Designing a minibinder against a Lysinibacillus telephonicus phosphotransferase

A tryptophan in a short strand near the end of the chain is the landmark of this site on the Lysinibacillus telephonicus phosphotransferase. Around it lie leucines, isoleucines and aromatic residues, with charged groups at the rim. Nothing here was measured: all structures and effects on binding are model predictions.

Target sequence: MTFERGIYIITGIMASGKSTIAQMLAEQFEKGVHVRGDIFRKMIVKGNIDMTPDYSQSAVEQLKLRYKMAAKVAEMYYNAGFSVVIQDTYLGKEVISFLNEFESKPVYFITLNPSVESIINREQKRNKTGYTTWQVEPLYEVLINENPKIGLWIDS

Starting binder, 66 residues: MKIRFKEPDDYSEKAKEKLKEFEKLAEESDEEEFIPLLIELAPFINKEFYERNKENGEYSKFFRSR

The two are predicted to dock like this:
């Protein structure tokens, strides 16, 4: 089966299924790469500034750096003959900054948008933090209201 | 499988019809069966995004290399 080679971006908030879908998508290609965006965040061992509801300009600058690194890595693999699936959480107008980092084509943007109830239920089953419910709802509102209406939106 | 495509409001009628066809197939698919459908759909949706946004200056770098 021949699939069109490209760079696929799979995004969504926590518990949206993006990691699973991205891995399965990359596995469809004879030469496929799954770039997990959070690896670039984790490479900063000191001096990391995470995005929060009251985020600083420095946090935005680190976010943009991580977007640039993901785009560069994806393009290097693409230029080497691979299809690439980038998986991360891309929220708000910074999605535009991310898309503008790509020089290679084609690039496909896919947003996983399950119901907020599904996300909360999945996040509670994972039981990682006490802030899961309120952290989900604000991020969901950003996704729905602030993200550009681009690409394919899937109810996963 | 219970994964569905969700239409953005600004898709063309042709794109919406294509999404409905894939949505029906996806409803009967597990995740493994769904992924090939997504790959088939992606080029079609990318064309719709390009046509609707090619004059938006915010995406200028993204569209110049096409």
């Amino acid at each position: 089966m021949t699939f069109e080679r490209g760079i696929y971006i799979i995004t969504g908030i926590m518990a949206s299924g993006k990691s699973t879908i991205a891995q399965m998508l990359a596995e469809q290609f004879e030469k496929g790469v799954h770039v997990r965006g959070d690896i670039f965040r984790k490479m900063i061992v000191k001096g990391n500034i995470d995005m929060t509801p009251d985020y600083s300009q420095s946090a935005v600058e680190q976010l943009k750096l991580r977007y640039k690194m993901a785009a560069k890595v994806a393009e290097m693999y693409y230029n080497a003959g691979f299809s690439v699936v980038i998986q991360d959480t891309y929220l708000g107008k910074e999605v535009i900054s991310f898309l503008n980092e790509f020089e290679s084509k084609p690039v496909y943007f896919i947003t996983l948008n399950p119901s907020v109830e599904s996300i909360i239920n999945r996040e509670q089953k994972r039981n990682k933090t006490g802030y899961t419910t309120w952290q989900v709802e604000p991020l969901y509102e950003v996704l729905i209201n602030e993200n550009p209406k681009i690409g394919l939106w899937i109810d996963s | 499988m219970k994964i569905r495509f969700k239409e953005p409001d600004d898709y063309s009628e042709k794109a919406k019809e294509k999404l409905k066809e894939f949505e029906k197939l996806a409803e009967e698919s597990d995740e493994e069966e769904f992924i090939p459908l997504l790959i088939e759909l992606a080029p079609f949706i990318n064309k719709e995004f390009y046509e609707r946004n090619k004059e938006n200056g915010e995406y200028s770098k993204f569209f110049r290399s096409r």

The binder runs its N-terminal loop along the target's W153 strand, lays its second helix across the hydrophobic surface, and reaches target I96, L99 and N100 with its third helix. All changes are in the binder, and the partners they touch are in the target. Each variant is built on the running best, initially the starting design, and compared with it.

The first variant is L38I+I39Y+I45K+E58H. L38 rests against I110 and I154, I39 against F3, L25, Q28 and F29, and I45 against G151 and L152, while E58 only grazes I96 and N100. Predicted affinity decreases, and the binder cannot be placed reliably. A bulky tyrosine or charged lysine may suit these greasy surfaces poorly, but neither is tested alone.

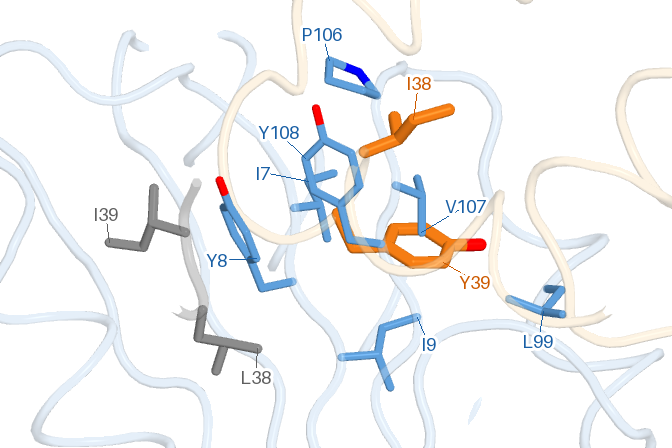
I39Y and L38I overlaid on the earlier pose near target Y8, V107 and Y108, with old side chains gray, new ones orange and target residues blue. Throughout, dashed lines are the polar contacts of just the one model drawn; a bond that most other predictions lack is treated as absent in the text.

R4K alters a loop residue whose backbone hydrogen-bonds to that of target D155. The change is predicted to be neutral. Lysine keeps the bond, which needs no particular side chain, and binder A42 picks up a contact with I110.

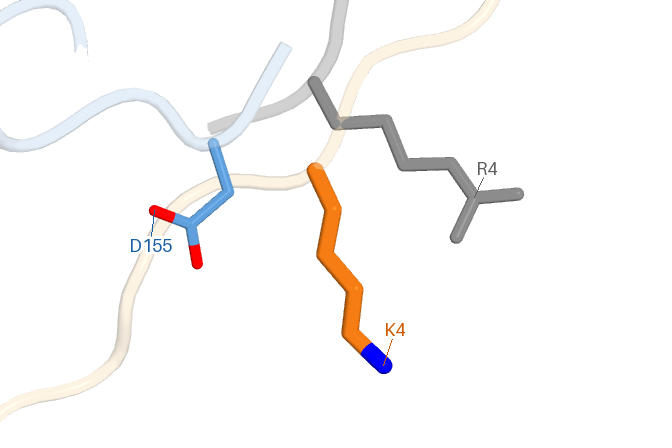
R4K beside target D155.

Next comes L19V+I45Y+F49I+S65L. L19 brushes L152, I45 covers G151 and L152, F49 leans on I150, and S65 has no consistent partner. The set is predicted to destabilize the complex. No dependable pose emerges, so crowding by tyrosine at 45 and lost aromatic surface at 49 are only possibilities.

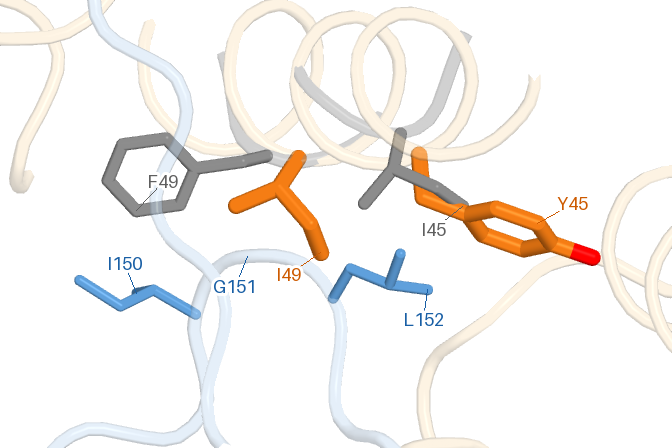
I45Y and F49I with target I150, G151 and L152.

K2D reverses the charge of a residue that just reaches target D155. Predicted affinity is essentially unchanged. The aspartate makes no lasting contact, suggesting that this position lies outside the working interface.

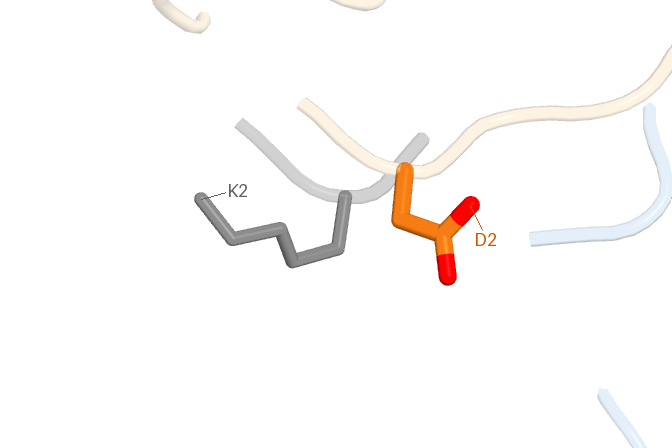
K2D, with no target residue near enough to draw.

In P36V+F49L+E58R+R66L, the outgoing P36 touches F3 and Q28, F49 touches I150, E58 skims I96 and N100, and R66 lies against K105. Together the changes are predicted to be neutral. V36 keeps only F3, L49 still covers I150, R58 has no steady partner, and L66 moves to Y108. Binder A42 gains I110 while E31 loses M24. These positions may be tolerant, or gains and losses may cancel.

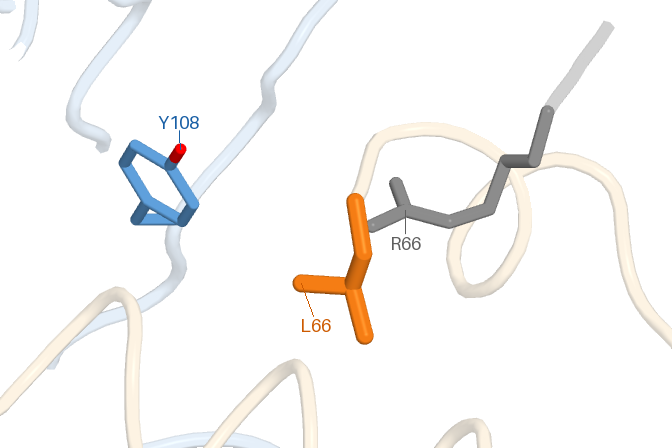
R66L beside target Y108, with the old binder overlaid on the new pose.

A42Y enlarges a second-helix alanine that sits against target Y8 and Y108. This is predicted to be deleterious, and no convincing bound structure results. Since the change comes alone, it is informative: the helix probably lies too close to the target here to accommodate a ring.

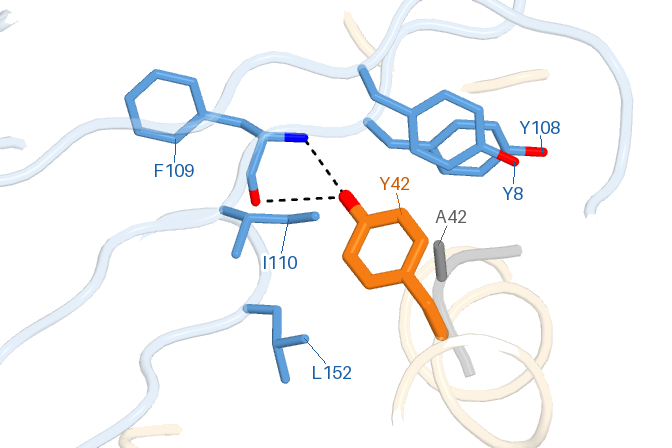
A42Y among target Y8, Y108, F109, I110 and L152.

K6M replaces a lysine that lies along target W153 and shares a backbone hydrogen bond with it. Predicted affinity holds level. Methionine preserves both interactions, plausibly because its long side chain substitutes for the hydrocarbon stem of lysine.

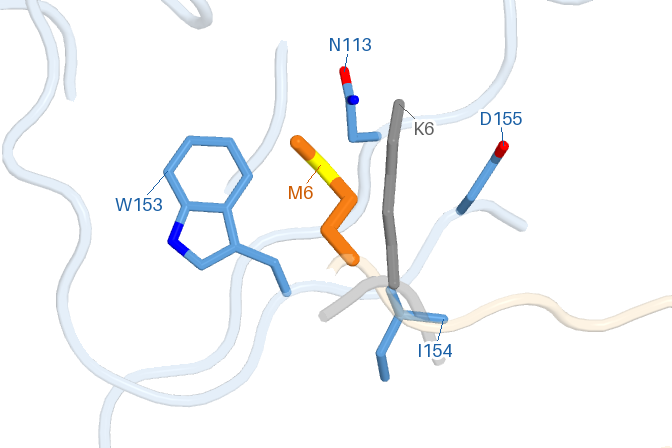
K6M with target N113, W153, I154 and D155.

F5M+I45L+K61R+F62P involves F5, which touches L152 and I154, I45 on G151 and L152, K61 on N100, and F62 on L99. Predicted affinity decreases. The binder's position becomes uncertain, so the cause is unclear, although two aromatic contacts are replaced and proline could disturb the third helix.

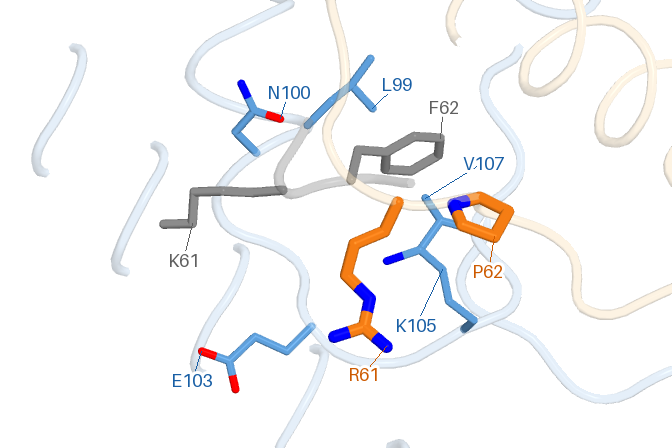
F62P and K61R overlaid on the earlier pose near target L99, N100 and E103.

R4N returns to the arginine paired through its backbone with target D155. The prediction is neutral. The hydrogen bond survives and binder A42 again gains I110, so neither length nor positive charge appears necessary at position 4.

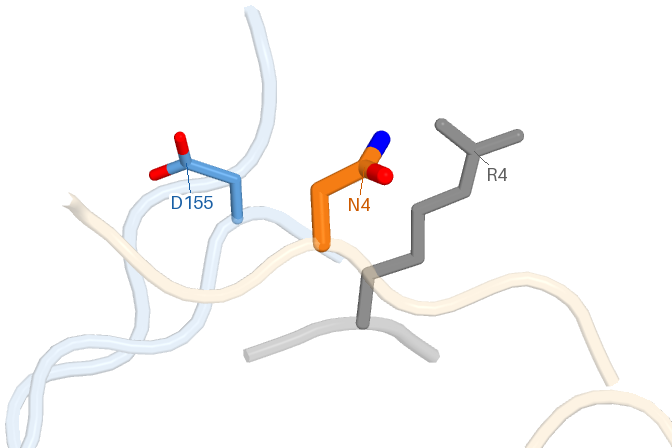
R4N beside target D155.

I3V shortens a side chain resting on target I154 and S156. The complex is predicted to be about as stable as before. Valine only skims I154 and D155, while binder A42 gains I110. The isoleucine's contacts probably contribute little.

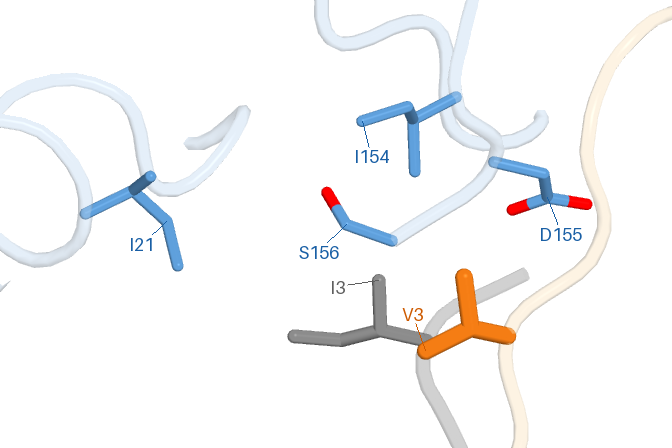
I3V near target I21, I154, D155 and S156.

The next variant is R4M+F34P+P36N+I45Q. R4 makes the backbone bond to D155, F34 lightly touches I154, P36 meets F3 and Q28, and I45 meets G151 and L152. The combination is predicted to be deleterious, with no trustworthy pose. A new helix proline or polar groups on hydrophobic surface could be responsible. Every variant altering I45 has lowered predicted affinity, but always alongside other changes.

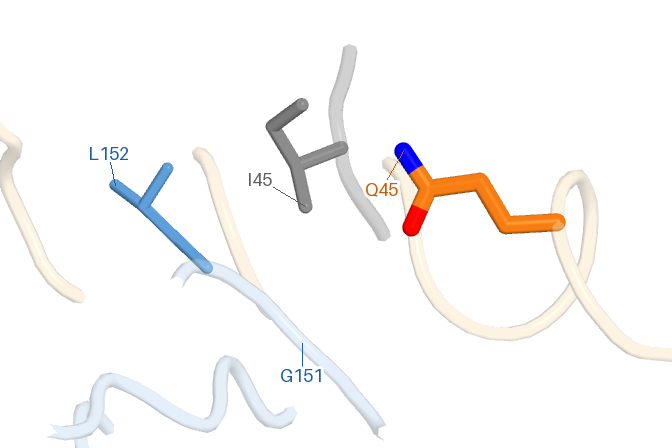
I45Q overlaid on the earlier pose beside target G151 and L152.

E58H now appears alone, replacing the glutamate at the fringe of target I96 and N100. It is predicted to be neutral. Histidine just reaches N100, and binder P43 loses its contact with target E4. This suggests that the first variant's decrease came from its other changes.

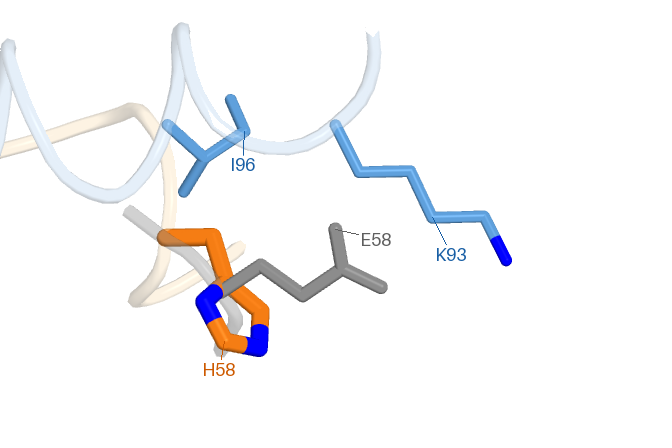
E58H near target K93 and I96.

P36A swaps out the second-helix proline that touches target F3 and Q28. Predicted affinity increases greatly, and this becomes the running best. Alanine keeps only F3, but binder I39 gains Y8, K6 gains D155, and Y11 hydrogen-bonds to the W153 backbone, while A42 loses Y108. A small, helix-favoring residue probably lets the binder seat better. Removing proline may not suffice: valine and asparagine, both less suited to helices, brought no gain, though they came with other changes.

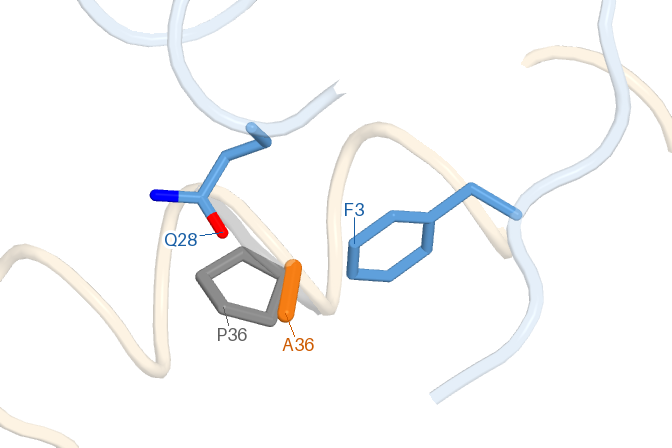
P36A with target F3 and Q28.

On that background comes R4K+P8F+N46D+R64P. R4 pairs with the D155 backbone, P8 touches K149, N46 contacts Y108 and F109 and hydrogen-bonds to the F109 backbone, and R64 has no regular partner. The set is predicted to stabilize the complex and becomes the running best. K4 keeps the backbone bond, binder F8 touches W153 as well as K149, D46 retains only Y108, and P64 meets N100. Binder K6 forms a salt bridge with D155 and F62 gains P148 and I150, while the Y11 bond to W153 and the contacts of A42 with Y8 and I45 with L152 disappear. Extra aromatic contact may explain the gain, but no single change can be credited.

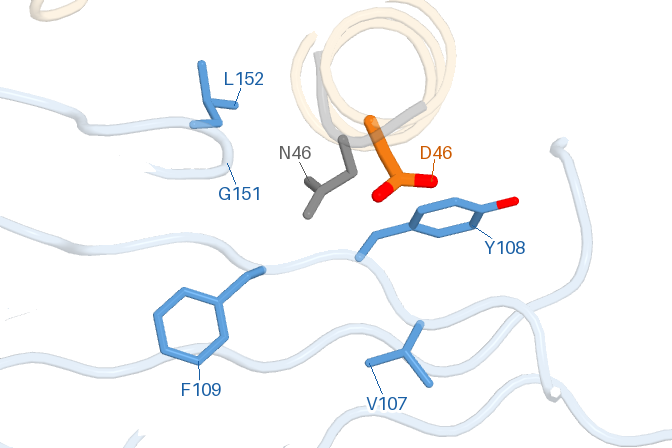
N46D near target Y108, F109, G151 and L152.

Then comes I3V+K4R+L41R+R66K. I3 grazes D155, K4 pairs with its backbone, L41 rests on L152, and R66 touches V107 and hydrogen-bonds to the K105 backbone. Predicted affinity decreases sharply, and no reliable pose is found. The swaps at 3 and 4 made little difference earlier, so suspicion falls on L41R, which puts charge against a leucine, or on R66K.

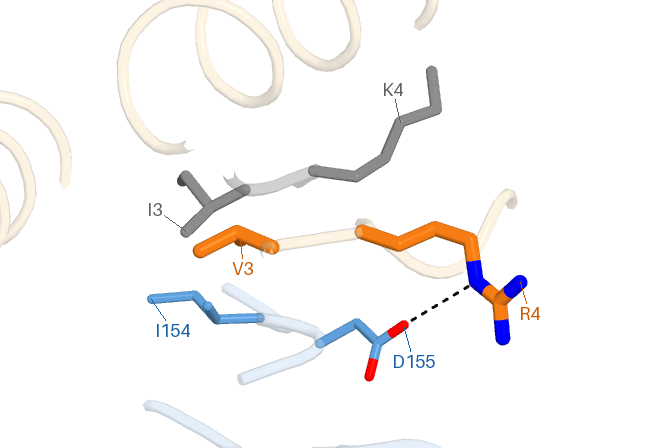
K4R and I3V beside target I154 and D155.

K6P+Y11P+E32Y+R66K replaces K6, with its W153 backbone bond and D155 salt bridge, and Y11, which hydrogen-bonds to the G151 backbone. E32 skirts M24 and Q28, and R66 holds K105 and V107. These changes are predicted to destabilize the complex severely, leaving its geometry unresolved. Proline has no backbone NH and could break the pairing that methionine preserved at 6, though the other changes may contribute.

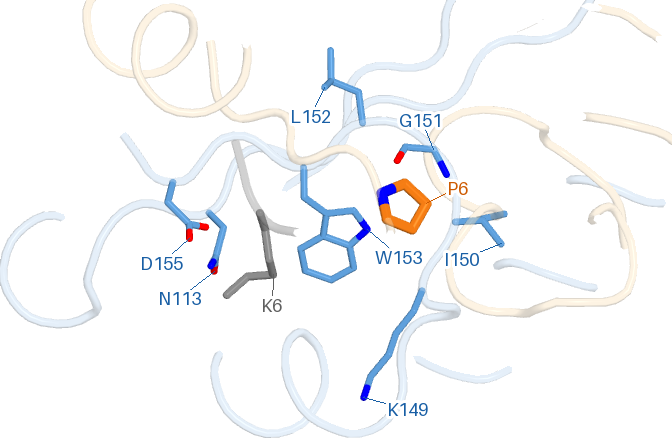
K6P overlaid on the earlier pose near target N113, W153 and D155.

In Y11F+L19F+P43E+F63R, Y11 starts out bonded to the G151 backbone, L19 glancing off L152, P43 against target E4, Y8 and Y108, and F63 against L99 and I150. The variant is predicted to be strongly deleterious. F11, lacking the hydroxyl, only grazes G151, F19 remains marginal, E43 keeps just Y108, and R63 has no stable contact. Binder K6 trades D155 for a hydrogen bond to N113, and F34 loses I154. Lost hydrophobic contact, lost polar anchors and repulsion between E43 and target E4 could all contribute.

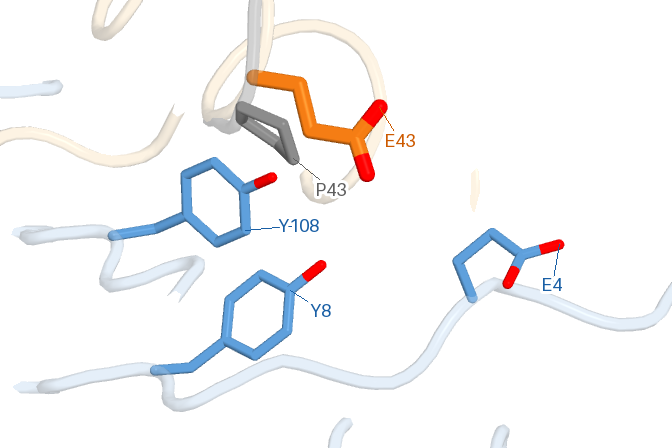
P43E with target E4, Y8 and Y108.

The best design overall carries P36A plus R4K+P8F+N46D+R64P. Its predicted affinity is far above that of the start, and its interface is modelled with confidence.

Final sequence: MKIKFKEFDDYSEKAKEKLKEFEKLAEESDEEEFIALLIELAPFIDKEFYERNKENGEYSKFFPSR

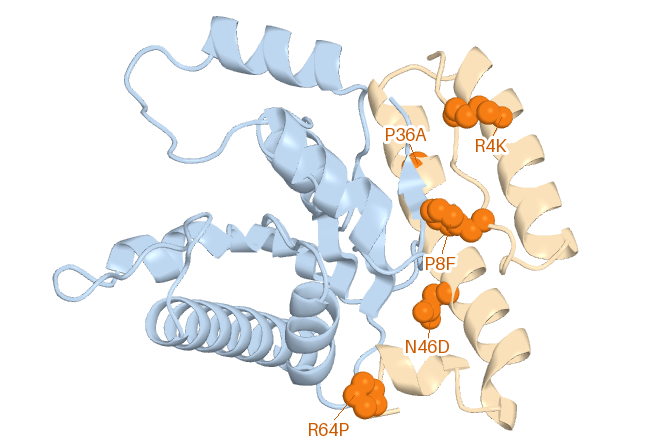
The final complex, with the target pale blue, the binder pale orange and the changed side chains as orange spheres.

The predictions favor a binder that pairs its backbone with target W153 and D155 through positions 6 and 4. The side chain at 4 can vary, while 6 suits a long one, with lysine able to add a salt bridge. In the best design, binder F5 and F8 cover this strand and Y11 bonds to the G151 backbone.

On the second helix, the predictions favor small residues at 36 and 42, and alanine at 36 is the clearest single gain. The best design keeps aliphatic side chains at 35, 38, 39, 41 and 45 against the surface running from target F3 and L25 to L152 and I154, with P43 against Y8 and Y108. Binder F49, F62 and F63 gather around target I150, while K47 and R66 make polar contacts at the rim. Support for these comes from modelled contacts and combined changes, so it is less certain. Positions 2, 3 and 58 appear forgiving. The predictions argue against bulk at 42 and, more tentatively, against charge on the hydrophobic face and proline in the paired loop or within the binding helices.